Target, the lipoyl-binding domain of glycine cleavage system H protein from Bacteroides thetaiotaomicron: IAYVGITDYAQEQLGDIVFVDIPTVGETLEAGETFGTIEVVKTISDLFLPLAGEILEQNEALEENPELVNKDPYGEGWLIKMK

Starting antibody Fv, numbered sequentially along each chain: VH: QVQLPESGPRLVKPSETLSLTCSVSGESINNRRSLWTWIRQHPGKGLEWIGNIVAGVSPQYSPSLKTRLTISIDTSKNQFYLRLNSATAADTAVYYCARERRGPRTRNGPRIESAVWGQGTTVTVSS VL: DIVMTQSPLSLPVTPGEPASISCRSSQSLDRPNGYINLDWYLQKPGQSPQLLIYLVSNRASGVPDRFSGSGSGTYFTLKISRVEAEDVGVYYCMQYLQNSGTFGQGTKVEIK

The two are predicted to dock like this:
Amino acid sequence: IAYVGITDYAQEQLGDIVFVDIPTVGETLEAGETFGTIEVVKTISDLFLPLAGEILEQNEALEENPELVNKDPYGEGWLIKMK
Amino acid sequence: QVQLPESGPRLVKPSETLSLTCSVSGESINNRRSLWTWIRQHPGKGLEWIGNIVAGVSPQYSPSLKTRLTISIDTSKNQFYLRLNSATAADTAVYYCARERRGPRTRNGPRIESAVWGQGTTVTVSS
Amino acid sequence: DIVMTQSPLSLPVTPGEPASISCRSSQSLDRPNGYINLDWYLQKPGQSPQLLIYLVSNRASGVPDRFSGSGSGTYFTLKISRVEAEDVGVYYCMQYLQNSGTFGQGTKVEIK
């Protein structure tokens, strides 16, 4: 089981995150494939999977609180669990 | 149904501040899926993007207006605002507020659930 | 600033015939993720603008399928497969790259 998120550097480069979308829960993807998107003001960025595997769940807290990705990228701002 | 009436003084003197209000009904302005935008249209001309804001996020401004421009939200009144300092005759226009609401995305599809514009309000900058 | 240039600026049409409007940007709108914030708006006579196409090719809710959009890089096209009388008005393209938006100057579509 691995938790996947973005780095502090990446969240700083992206800016304030307003929406996170992970439509791939339950799917098995290859490394480098897009597993979701992250949106800042009118800009959509793809999230690329770092390792091949199955997307087990998404961080549901990000539906109401996407800013957790900015505020706590290595803790509560995690994006997915995978195996 | 969302409605976005614009309001404010119709006549502004040069060098004064142009201030407009967009009153939002039918939706809470305090949500992260909605992008609130100001656009203007000069007499006989096309559209000009002024700036936008998402609740809880810093606004984005047109580079040509940035030094004079403030966009803000008051969630308790369900309104967002345009303030443009040091008005000149070049600021004479119809001003629109607009909302883009993002909906559920498909795996490969971008999503805009709906887009709504106000009716527009004319502001004249003249002595 | 990214300048958006539309062509033609005036487009007289006959109902039932196709129409095409182009929009050219002063720099590429391509992004590594493949999403291009290039939208089309229609302002009918006496009305506020309305969103027609977003992200190059996606029709907004309620927009008939006779409207289609395409393009990449610096060149984008809106097509109307069979023009109807209700399609008259001014069409605008708009880009949104790097937190800044710019409209084209508009294309006035009117019945011959």
């Amino acid at each position: 089981i691995a938790y996947v998120g973005i780095t502090d550097y990446a969240q700083e480069q992206l800016g304030d995150i307003v929406f996170v979308d992970i439509p791939t829960v339950g799917e098995t993807l290859e490394a480098g494939e897009t597993f979701g998107t992250i949106e800042v003001v009118k800009t959509i960025s793809d999230l690329f999977l770092p390792l091949a595997g199955e997307i087990l769940e998404q961080n549901e807290a990000l539906e109401e609180n996407p800013e957790l990705v900015n505020k706590d990228p290595y803790g509560e701002g995690w994006l997915i669990k995978m195996k | 149904q969302v409605q976005l009436p614009e309001s404010g003084p119709r006549l502004v003197k040069p060098s004064e501040t142009l201030s407009l209000t967009c009153s939002v009904s039918g939706e809470s302005i305090n949500n992260r899926r909605s992008l609130w935008t100001w656009i203007r249209q000069h007499p006989g001309k096309g559209l000009e993007w002024i700036g936008n804001i998402v609740a809880g996020v810093s606004p984005q401004y047109s580079p040509s207006l940035k030094t004079r421009l403030t966009i803000s939200i008051d969630t308790s009144k369900n309104q967002f605002y345009l303030r443009l300092n040091s008005a000149t005759a070049a600021d004479t226009a119809v001003y629109y507020c607009a909302r883009e609401r993002r909906g559920p995305r498909t795996r490969n599809g971008p999503r805009i659930e709906s887009a709504v514009w106000g009716q527009g309000t004319t502001v004249t900058v003249s002595s | 600033d990214i300048v958006m240039t539309q062509s033609p600026l005036s487009l007289p049409v006959t109902p039932g015939e196709p129409a095409s409007i182009s929009c050219r940007s002063s720099q590429s709108l391509d992004r590594p993720n493949g999403y291009i914030n290039l939208d089309w708006y229609l302002q009918k006579p006496g009305q506020s603008p309305q969103l027609l196409i977003y992200l190059v090719s996606n029709r907004a809710s309620g927009v008939p399928d006779r409207f289609s959009g395409s393009g990449s890089g610096t060149y984008f096209t809106l097509k109307i497969s069979r023009v109807e009388a209700e399609d008259v008005g001014v069409y605008y393209c708009m880009q949104y790259l790097q937190n800044s938006g710019t409209f084209g100057q508009g294309t006035k579509v009117e019945i011959k």

All structures and outcomes here were computed, and none was checked by experiment.

## Light N37→G

The first mutant carried light N37→G in CDR-L1. The starting design had no reliably modelled position on the target, so the asparagine had no known partners. The swap ranked worse and was dropped. The binding mode stayed uncertain, leaving no contacts to explain why.

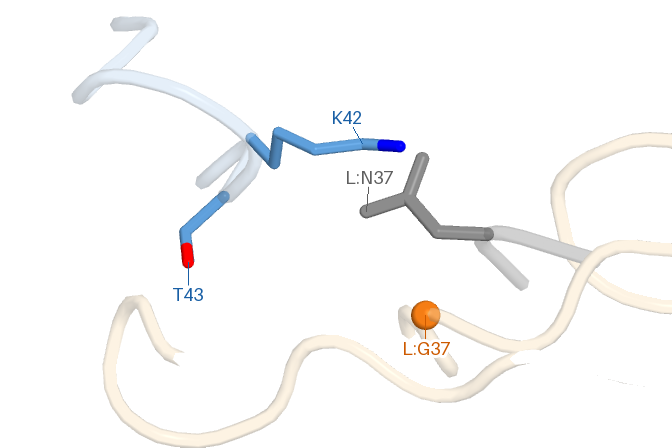
Light N37→G beside target K42 and T43, with the old side chain gray, the new one orange and target residues blue. Each close-up shows one of several predicted models, with close polar atoms joined by dashes; the description keeps to bonds found in a majority of the models.

## Light Y96→M

Light Y96→M replaced a CDR-L3 tyrosine whose contacts were likewise unknown. It was predicted to diminish binding. The flexible methionine brought no dependable docking, and the start remained the running best.

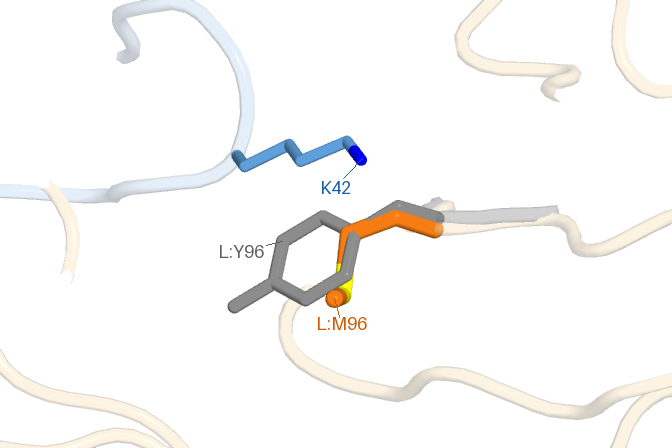
Light Y96→M near target K42, with the old binder laid onto the new pose.

## Light Y96→R

Light Y96→R put a positive charge at the same position. This mutant also ranked below the start, again without a settled binding mode. Both replacements lacked an aromatic ring, a possible but unproven reason.

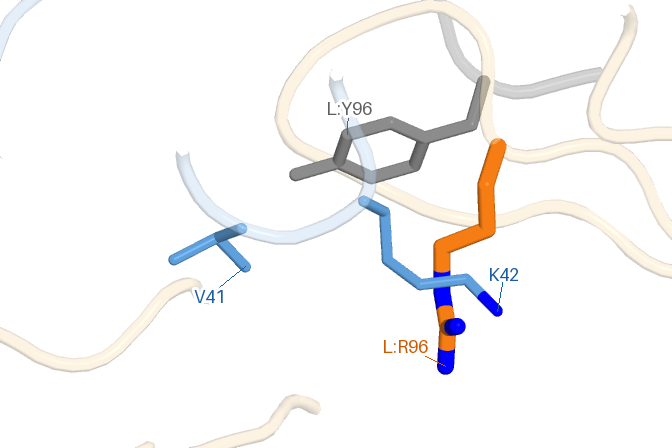
Light Y96→R with target V41 and K42.

## Light N33→G

Light N33→G removed a CDR-L1 side chain with no established partners. Predicted affinity was far higher, and the mutant became the running best. The complex now had a well-defined structure, with a hydrogen bond between the backbones of light G33 and target D46. Glycine's small size and flexibility probably let the loop approach closely enough to form it.

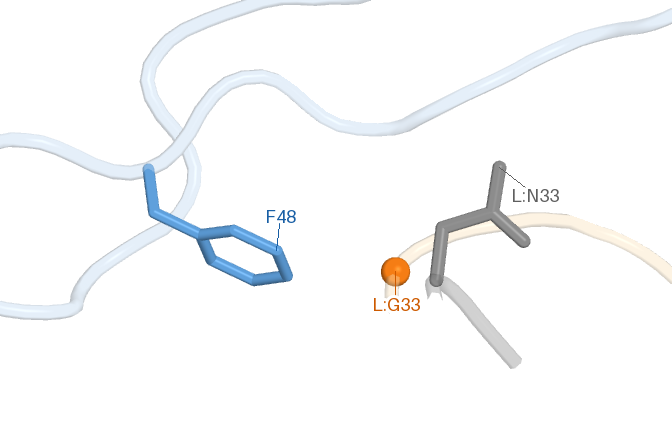
Light N33→G near target F48, with the old binder laid onto the new pose.

## Heavy R33→G / light N37→D

This mutant combined heavy R33→G / light N37→D. The CDR-H1 arginine had rested against target F19 and formed a salt bridge with target D21, while the asparagine had hydrogen-bonded to the backbone of target K42.

The pair was predicted to destabilize the complex severely, and the docking became unreliable. Glycine could replace neither arginine contact, and aspartate lacked asparagine's side-chain hydrogen-bond donor. Either loss could have been responsible.

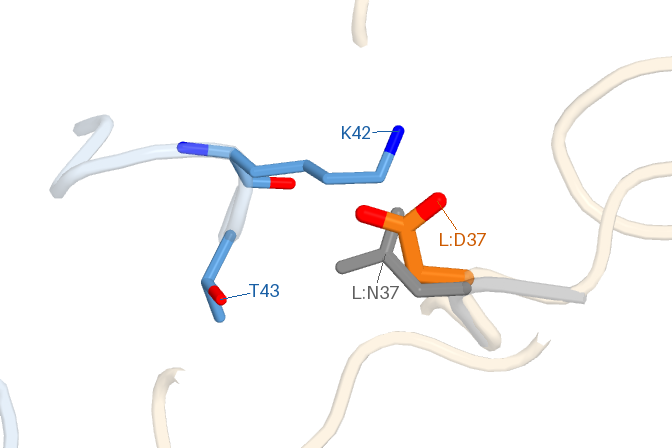
Light N37→D with target K42 and T43, the mutant laid onto the earlier design's pose.

## Heavy V54→I / heavy R105→S

Next came heavy V54→I / heavy R105→S. The CDR-H2 valine had touched target V18 and V41. The CDR-H3 arginine had lain against target T37 and paired with target D46.

The ranking hardly moved, and neither swap was kept. Isoleucine held the same hydrophobic contacts. Serine gave up the salt bridge but hydrogen-bonded to target T37 and, through its backbone, to target D21. Heavy R107 reached target E27, while heavy R102 lost some contact with target E39. Gains and losses may have cancelled.

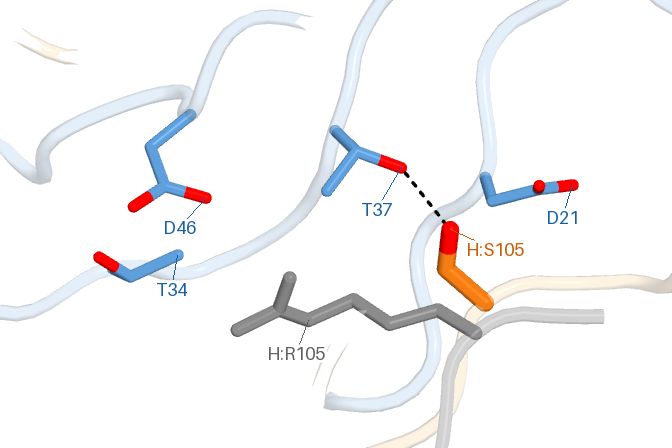
Heavy R105→S among target D21, T34, T37 and D46.

## Heavy R33→L

Heavy R33→L changed only the arginine that touched target F19 and D21. The mutant ranked far worse and could no longer be placed with confidence. Leucine offered hydrophobic bulk but no charge, suggesting that the salt bridge to target D21 helped anchor the binder.

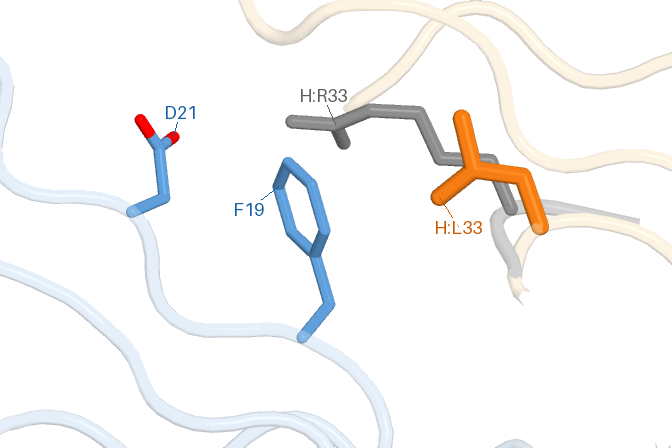
Heavy R33→L with target F19 and D21.

## Light Y35→T

Light Y35→T shortened a CDR-L1 residue that had lain against target I44 and D46. The tyrosine had also hydrogen-bonded to target D46 and paired its backbone with that of target I44.

Predicted affinity fell sharply, and the defined binding mode disappeared. Threonine kept a hydroxyl but was probably too short to cover the isoleucine and reach the aspartate.

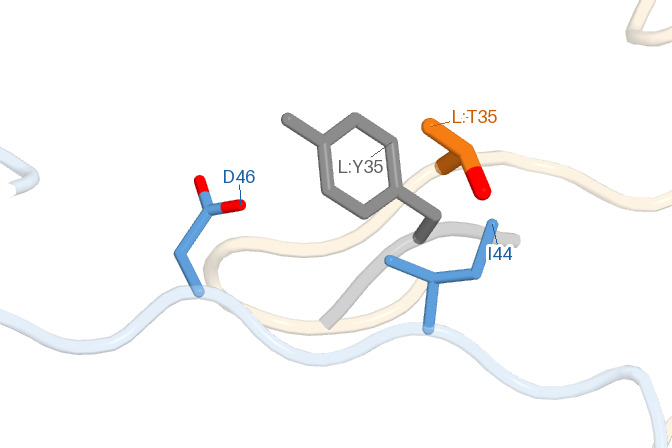
Light Y35→T with target I44 and D46.

## Heavy Q60→N / heavy R105→A

Heavy Q60→N / heavy R105→A altered a CDR-H2 glutamine that only grazed target V41, and the arginine that met target T37 and D46. Together they were predicted to boost binding, and both entered the running best.

Asparagine still just brushed target V41. Alanine settled against target D21 and made a backbone hydrogen bond to it. Heavy R107 gained contact with target T24 and E27, while heavy R102 lost some with target E39. CDR-H3 may have seated better, though this mutant could not separate the swaps.

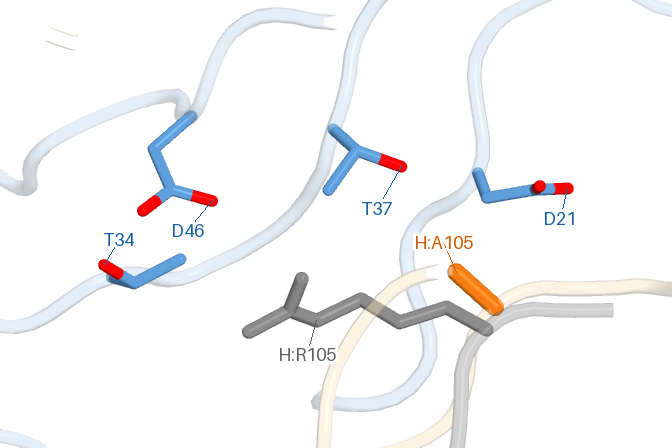
Heavy R105→A among target D21, T34, T37 and D46.

## Light Y96→E

Light Y96→E introduced an acid where tyrosine had leaned on target K42. The swap was expected to hurt and was left out. Glutamate still touched the lysine but formed no salt bridge, and light L55 picked up target I44. A broad ring seemed to suit this spot better than a flexible chain, as with methionine and arginine.

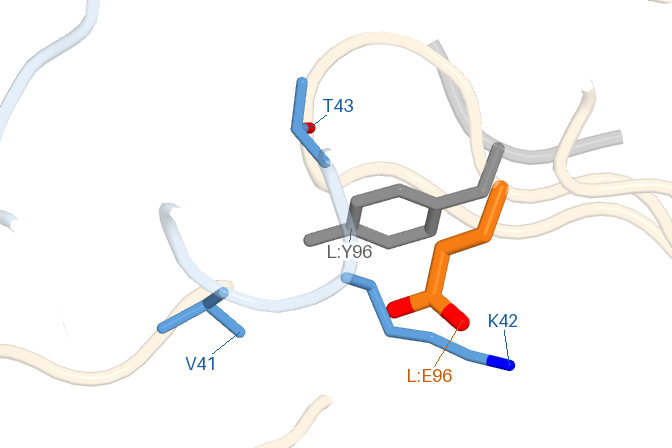
Light Y96→E with target V41, K42 and T43.

## Heavy A105→R

Heavy A105→R restored the original residue where alanine had touched and hydrogen-bonded to target D21, leaving heavy N60 in place. It ranked worse, so alanine stayed.

Arginine kept the backbone bond, touched target G36 and T37, and regained the salt bridge to target D46, but heavy R107 lost target T24. The bulky side chain may have disturbed its neighbours. The reversal credited alanine with at least part of the earlier gain.

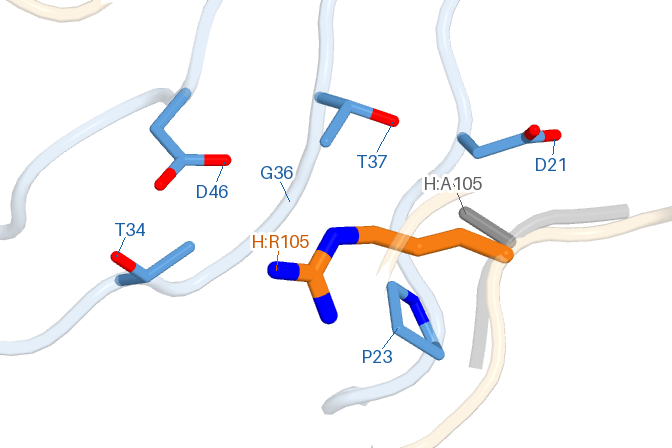
Heavy A105→R among target D21, P23, T34, G36, T37 and D46.

## Light Y35→H

Light Y35→H placed a smaller ring at the position that engaged target I44 and D46. Predicted binding was essentially unchanged, and tyrosine was retained. Histidine preserved both hydrogen bonds and the contact with target I44, losing only the snug fit against target D46. Unlike threonine, a polar ring apparently had enough reach.

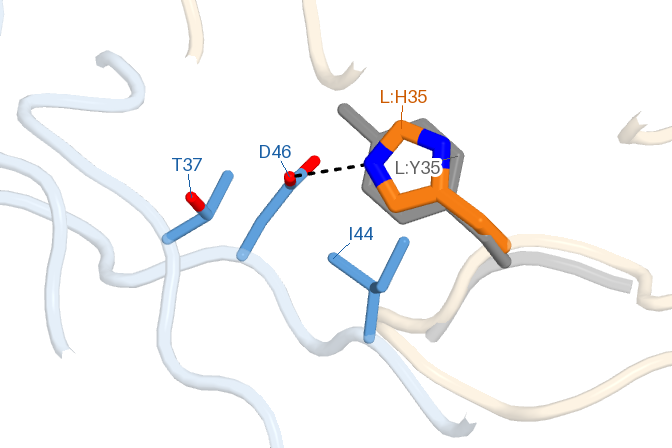
Light Y35→H with target T37, I44 and D46.

## Heavy R107→Y

Heavy R107→Y replaced a CDR-H3 arginine that had touched target T24 and formed a salt bridge with target E27. The mutant ranked far below the running best.

Tyrosine lay across target P23, T24 and E27 but could not pair charges. Heavy R111 gained bonds to target D21 and T37, while heavy R102 left target F19 and heavy P110 left target I44. Losing the salt bridge probably shifted the loop away from those hydrophobic contacts.

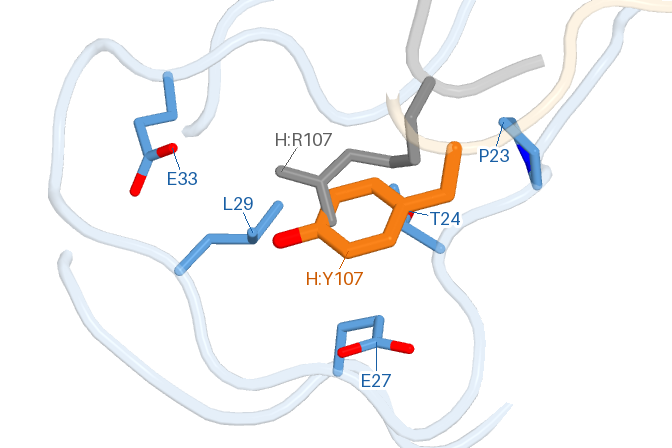
Heavy R107→Y among target P23, T24, E27, L29 and E33.

## Heavy A105→S

Heavy A105→S added a hydroxyl to the alanine sitting against target D21. The result was about a tie, and alanine stayed. Serine kept those contacts and added a hydrogen bond to target T37, while heavy R102 bonded to the backbone of target K42. The new bonds may have merely replaced bonds to water.

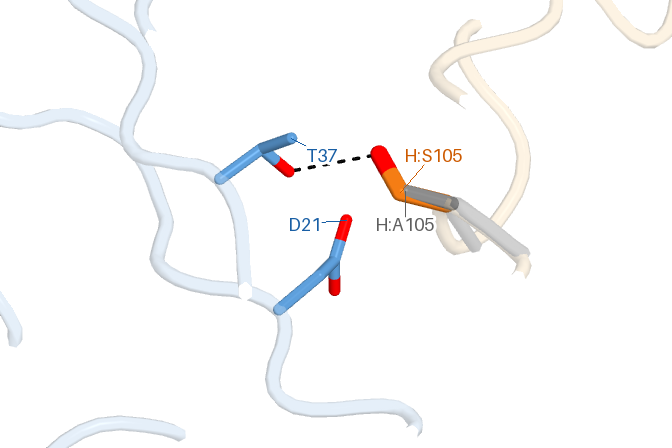
Heavy A105→S with target D21 and T37.

## Heavy R33→F / heavy L35→T

Heavy R33→F / heavy L35→T changed the CDR-H1 arginine at target F19 and D21, along with a leucine touching target K42. The combination was predicted to diminish binding greatly.

Phenylalanine still met target F19 but lacked the salt bridge, and threonine only skimmed target V41 and K42. Heavy E100 moved against that lysine, but heavy V54 lost target V18, heavy R102 lost target F19, and heavy A105 lost its bond to target D21. This fitted a need for charge at heavy 33, though threonine may have contributed.

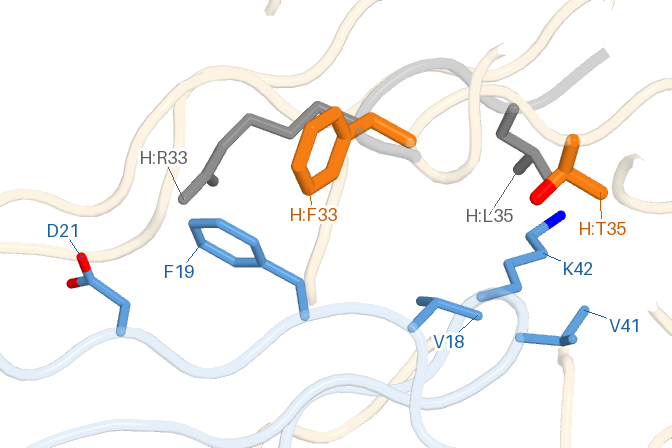
Heavy R33→F / heavy L35→T with target V18, F19, D21, V41 and K42.

## Light G34→V

Light G34→V added a side chain to a CDR-L1 glycine in faint contact with target I44 and S45. It was predicted to stabilize the complex and joined the running best.

Valine itself only brushed target T43, I44 and S45. Light Y35 gained contact with target T37, while light R31 lost hydrogen bonds to target I44 and S45. These contacts did not clearly explain the gain, though valine may have steadied the loop.

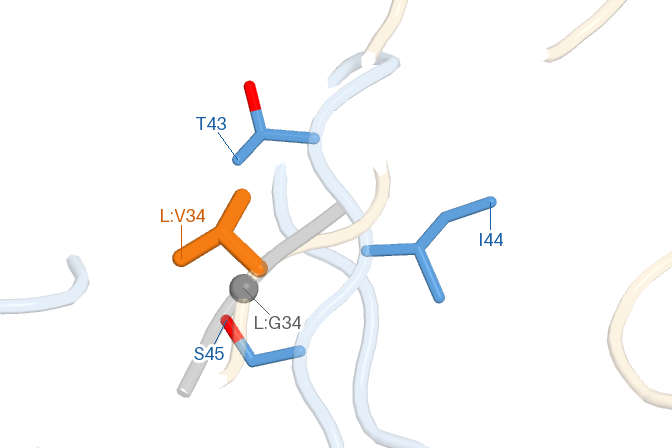
Light G34→V with target T43, I44 and S45.

## Heavy E100→R / heavy T106→P

Heavy E100→R / heavy T106→P changed a CDR-H3 glutamate salt-bridged to target K42 and a threonine at the edge of target P23. Predicted affinity was much lower.

Neither new residue held a lasting contact. Heavy V54 lost target V41, and heavy R102 lost target F19 and E39. New contacts from heavy R33, heavy R111 and light G33 did not compensate. Placing a positive charge near the lysine was a likely cause, but proline could also have distorted the loop.

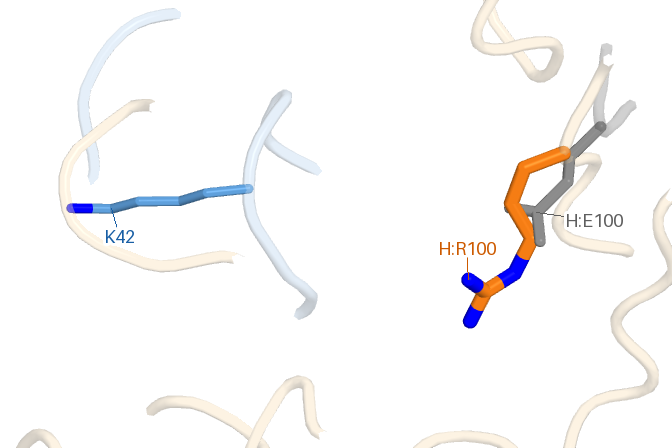
Heavy E100→R with target K42.

## Heavy R102→N

Heavy R102→N replaced a CDR-H3 arginine that had spanned target F19 and I44 and paired with target E39, while sitting near the like charge of target K42. The mutant ranked worse and was dropped. Asparagine made only marginal contact with target E39. Any relief from repulsion was apparently outweighed by the lost reach and salt bridge.

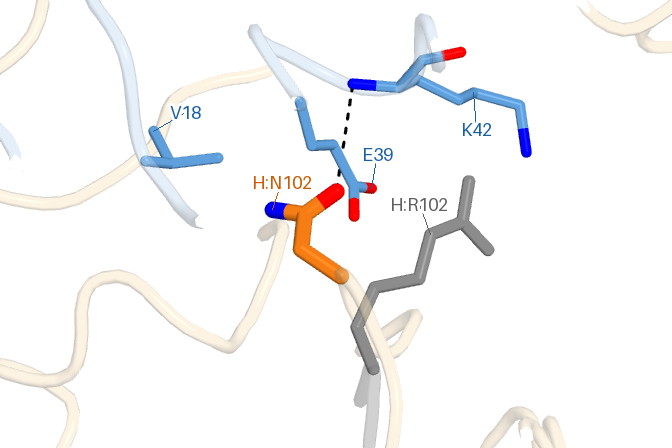
Heavy R102→N with target V18, E39 and K42, the old binder laid onto the new pose.

## Overall best

The best design carried light N33→G / light G34→V / heavy Q60→N / heavy R105→A. It ranked far better than the start and had a confidently modelled interface.

Its sequence: VH: QVQLPESGPRLVKPSETLSLTCSVSGESINNRRSLWTWIRQHPGKGLEWIGNIVAGVSPNYSPSLKTRLTISIDTSKNQFYLRLNSATAADTAVYYCARERRGPATRNGPRIESAVWGQGTTVTVSS VL: DIVMTQSPLSLPVTPGEPASISCRSSQSLDRPGVYINLDWYLQKPGQSPQLLIYLVSNRASGVPDRFSGSGSGTYFTLKISRVEAEDVGVYYCMQYLQNSGTFGQGTKVEIK

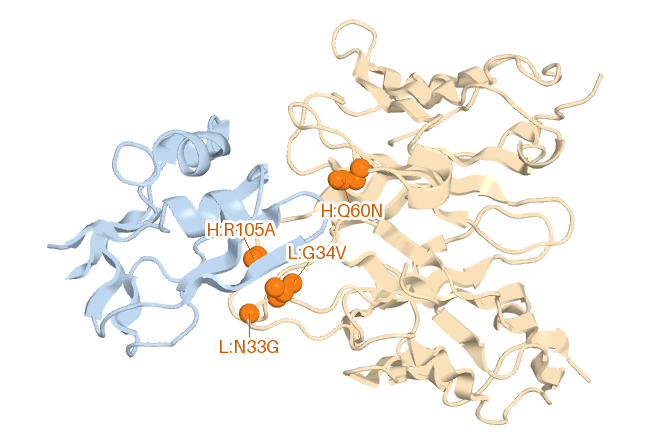
The whole final complex, with the target pale blue, the binder pale orange and side chains that differ from the start as orange spheres.

## What the target wants

The predictions favored arginines facing the target's acids: heavy R33 at D21, heavy R102 at E39 and heavy R107 at E27. Heavy R32 also paired with target E67 but was never varied. Target K42 was surrounded by acids at heavy E100 and light D39, an amide at light N37, and nonpolar surface from heavy L35 and light Y96. Hydrophobic heavy V54, V57 and P110 covered target V18, V41 and I44.

Along target I44 to D46, the predictions favored backbone pairing, with glycine at light 33, valine over glycine at light 34, and tyrosine or histidine at light 35. Heavy 105 did best with a small residue, with alanine and serine about level.

They argued against neutralizing the salt-bridging arginines, removing the rings at light 35 or 96 and, less certainly, placing more positive charge beside target K42. Extra contacts alone did not ensure higher predicted affinity.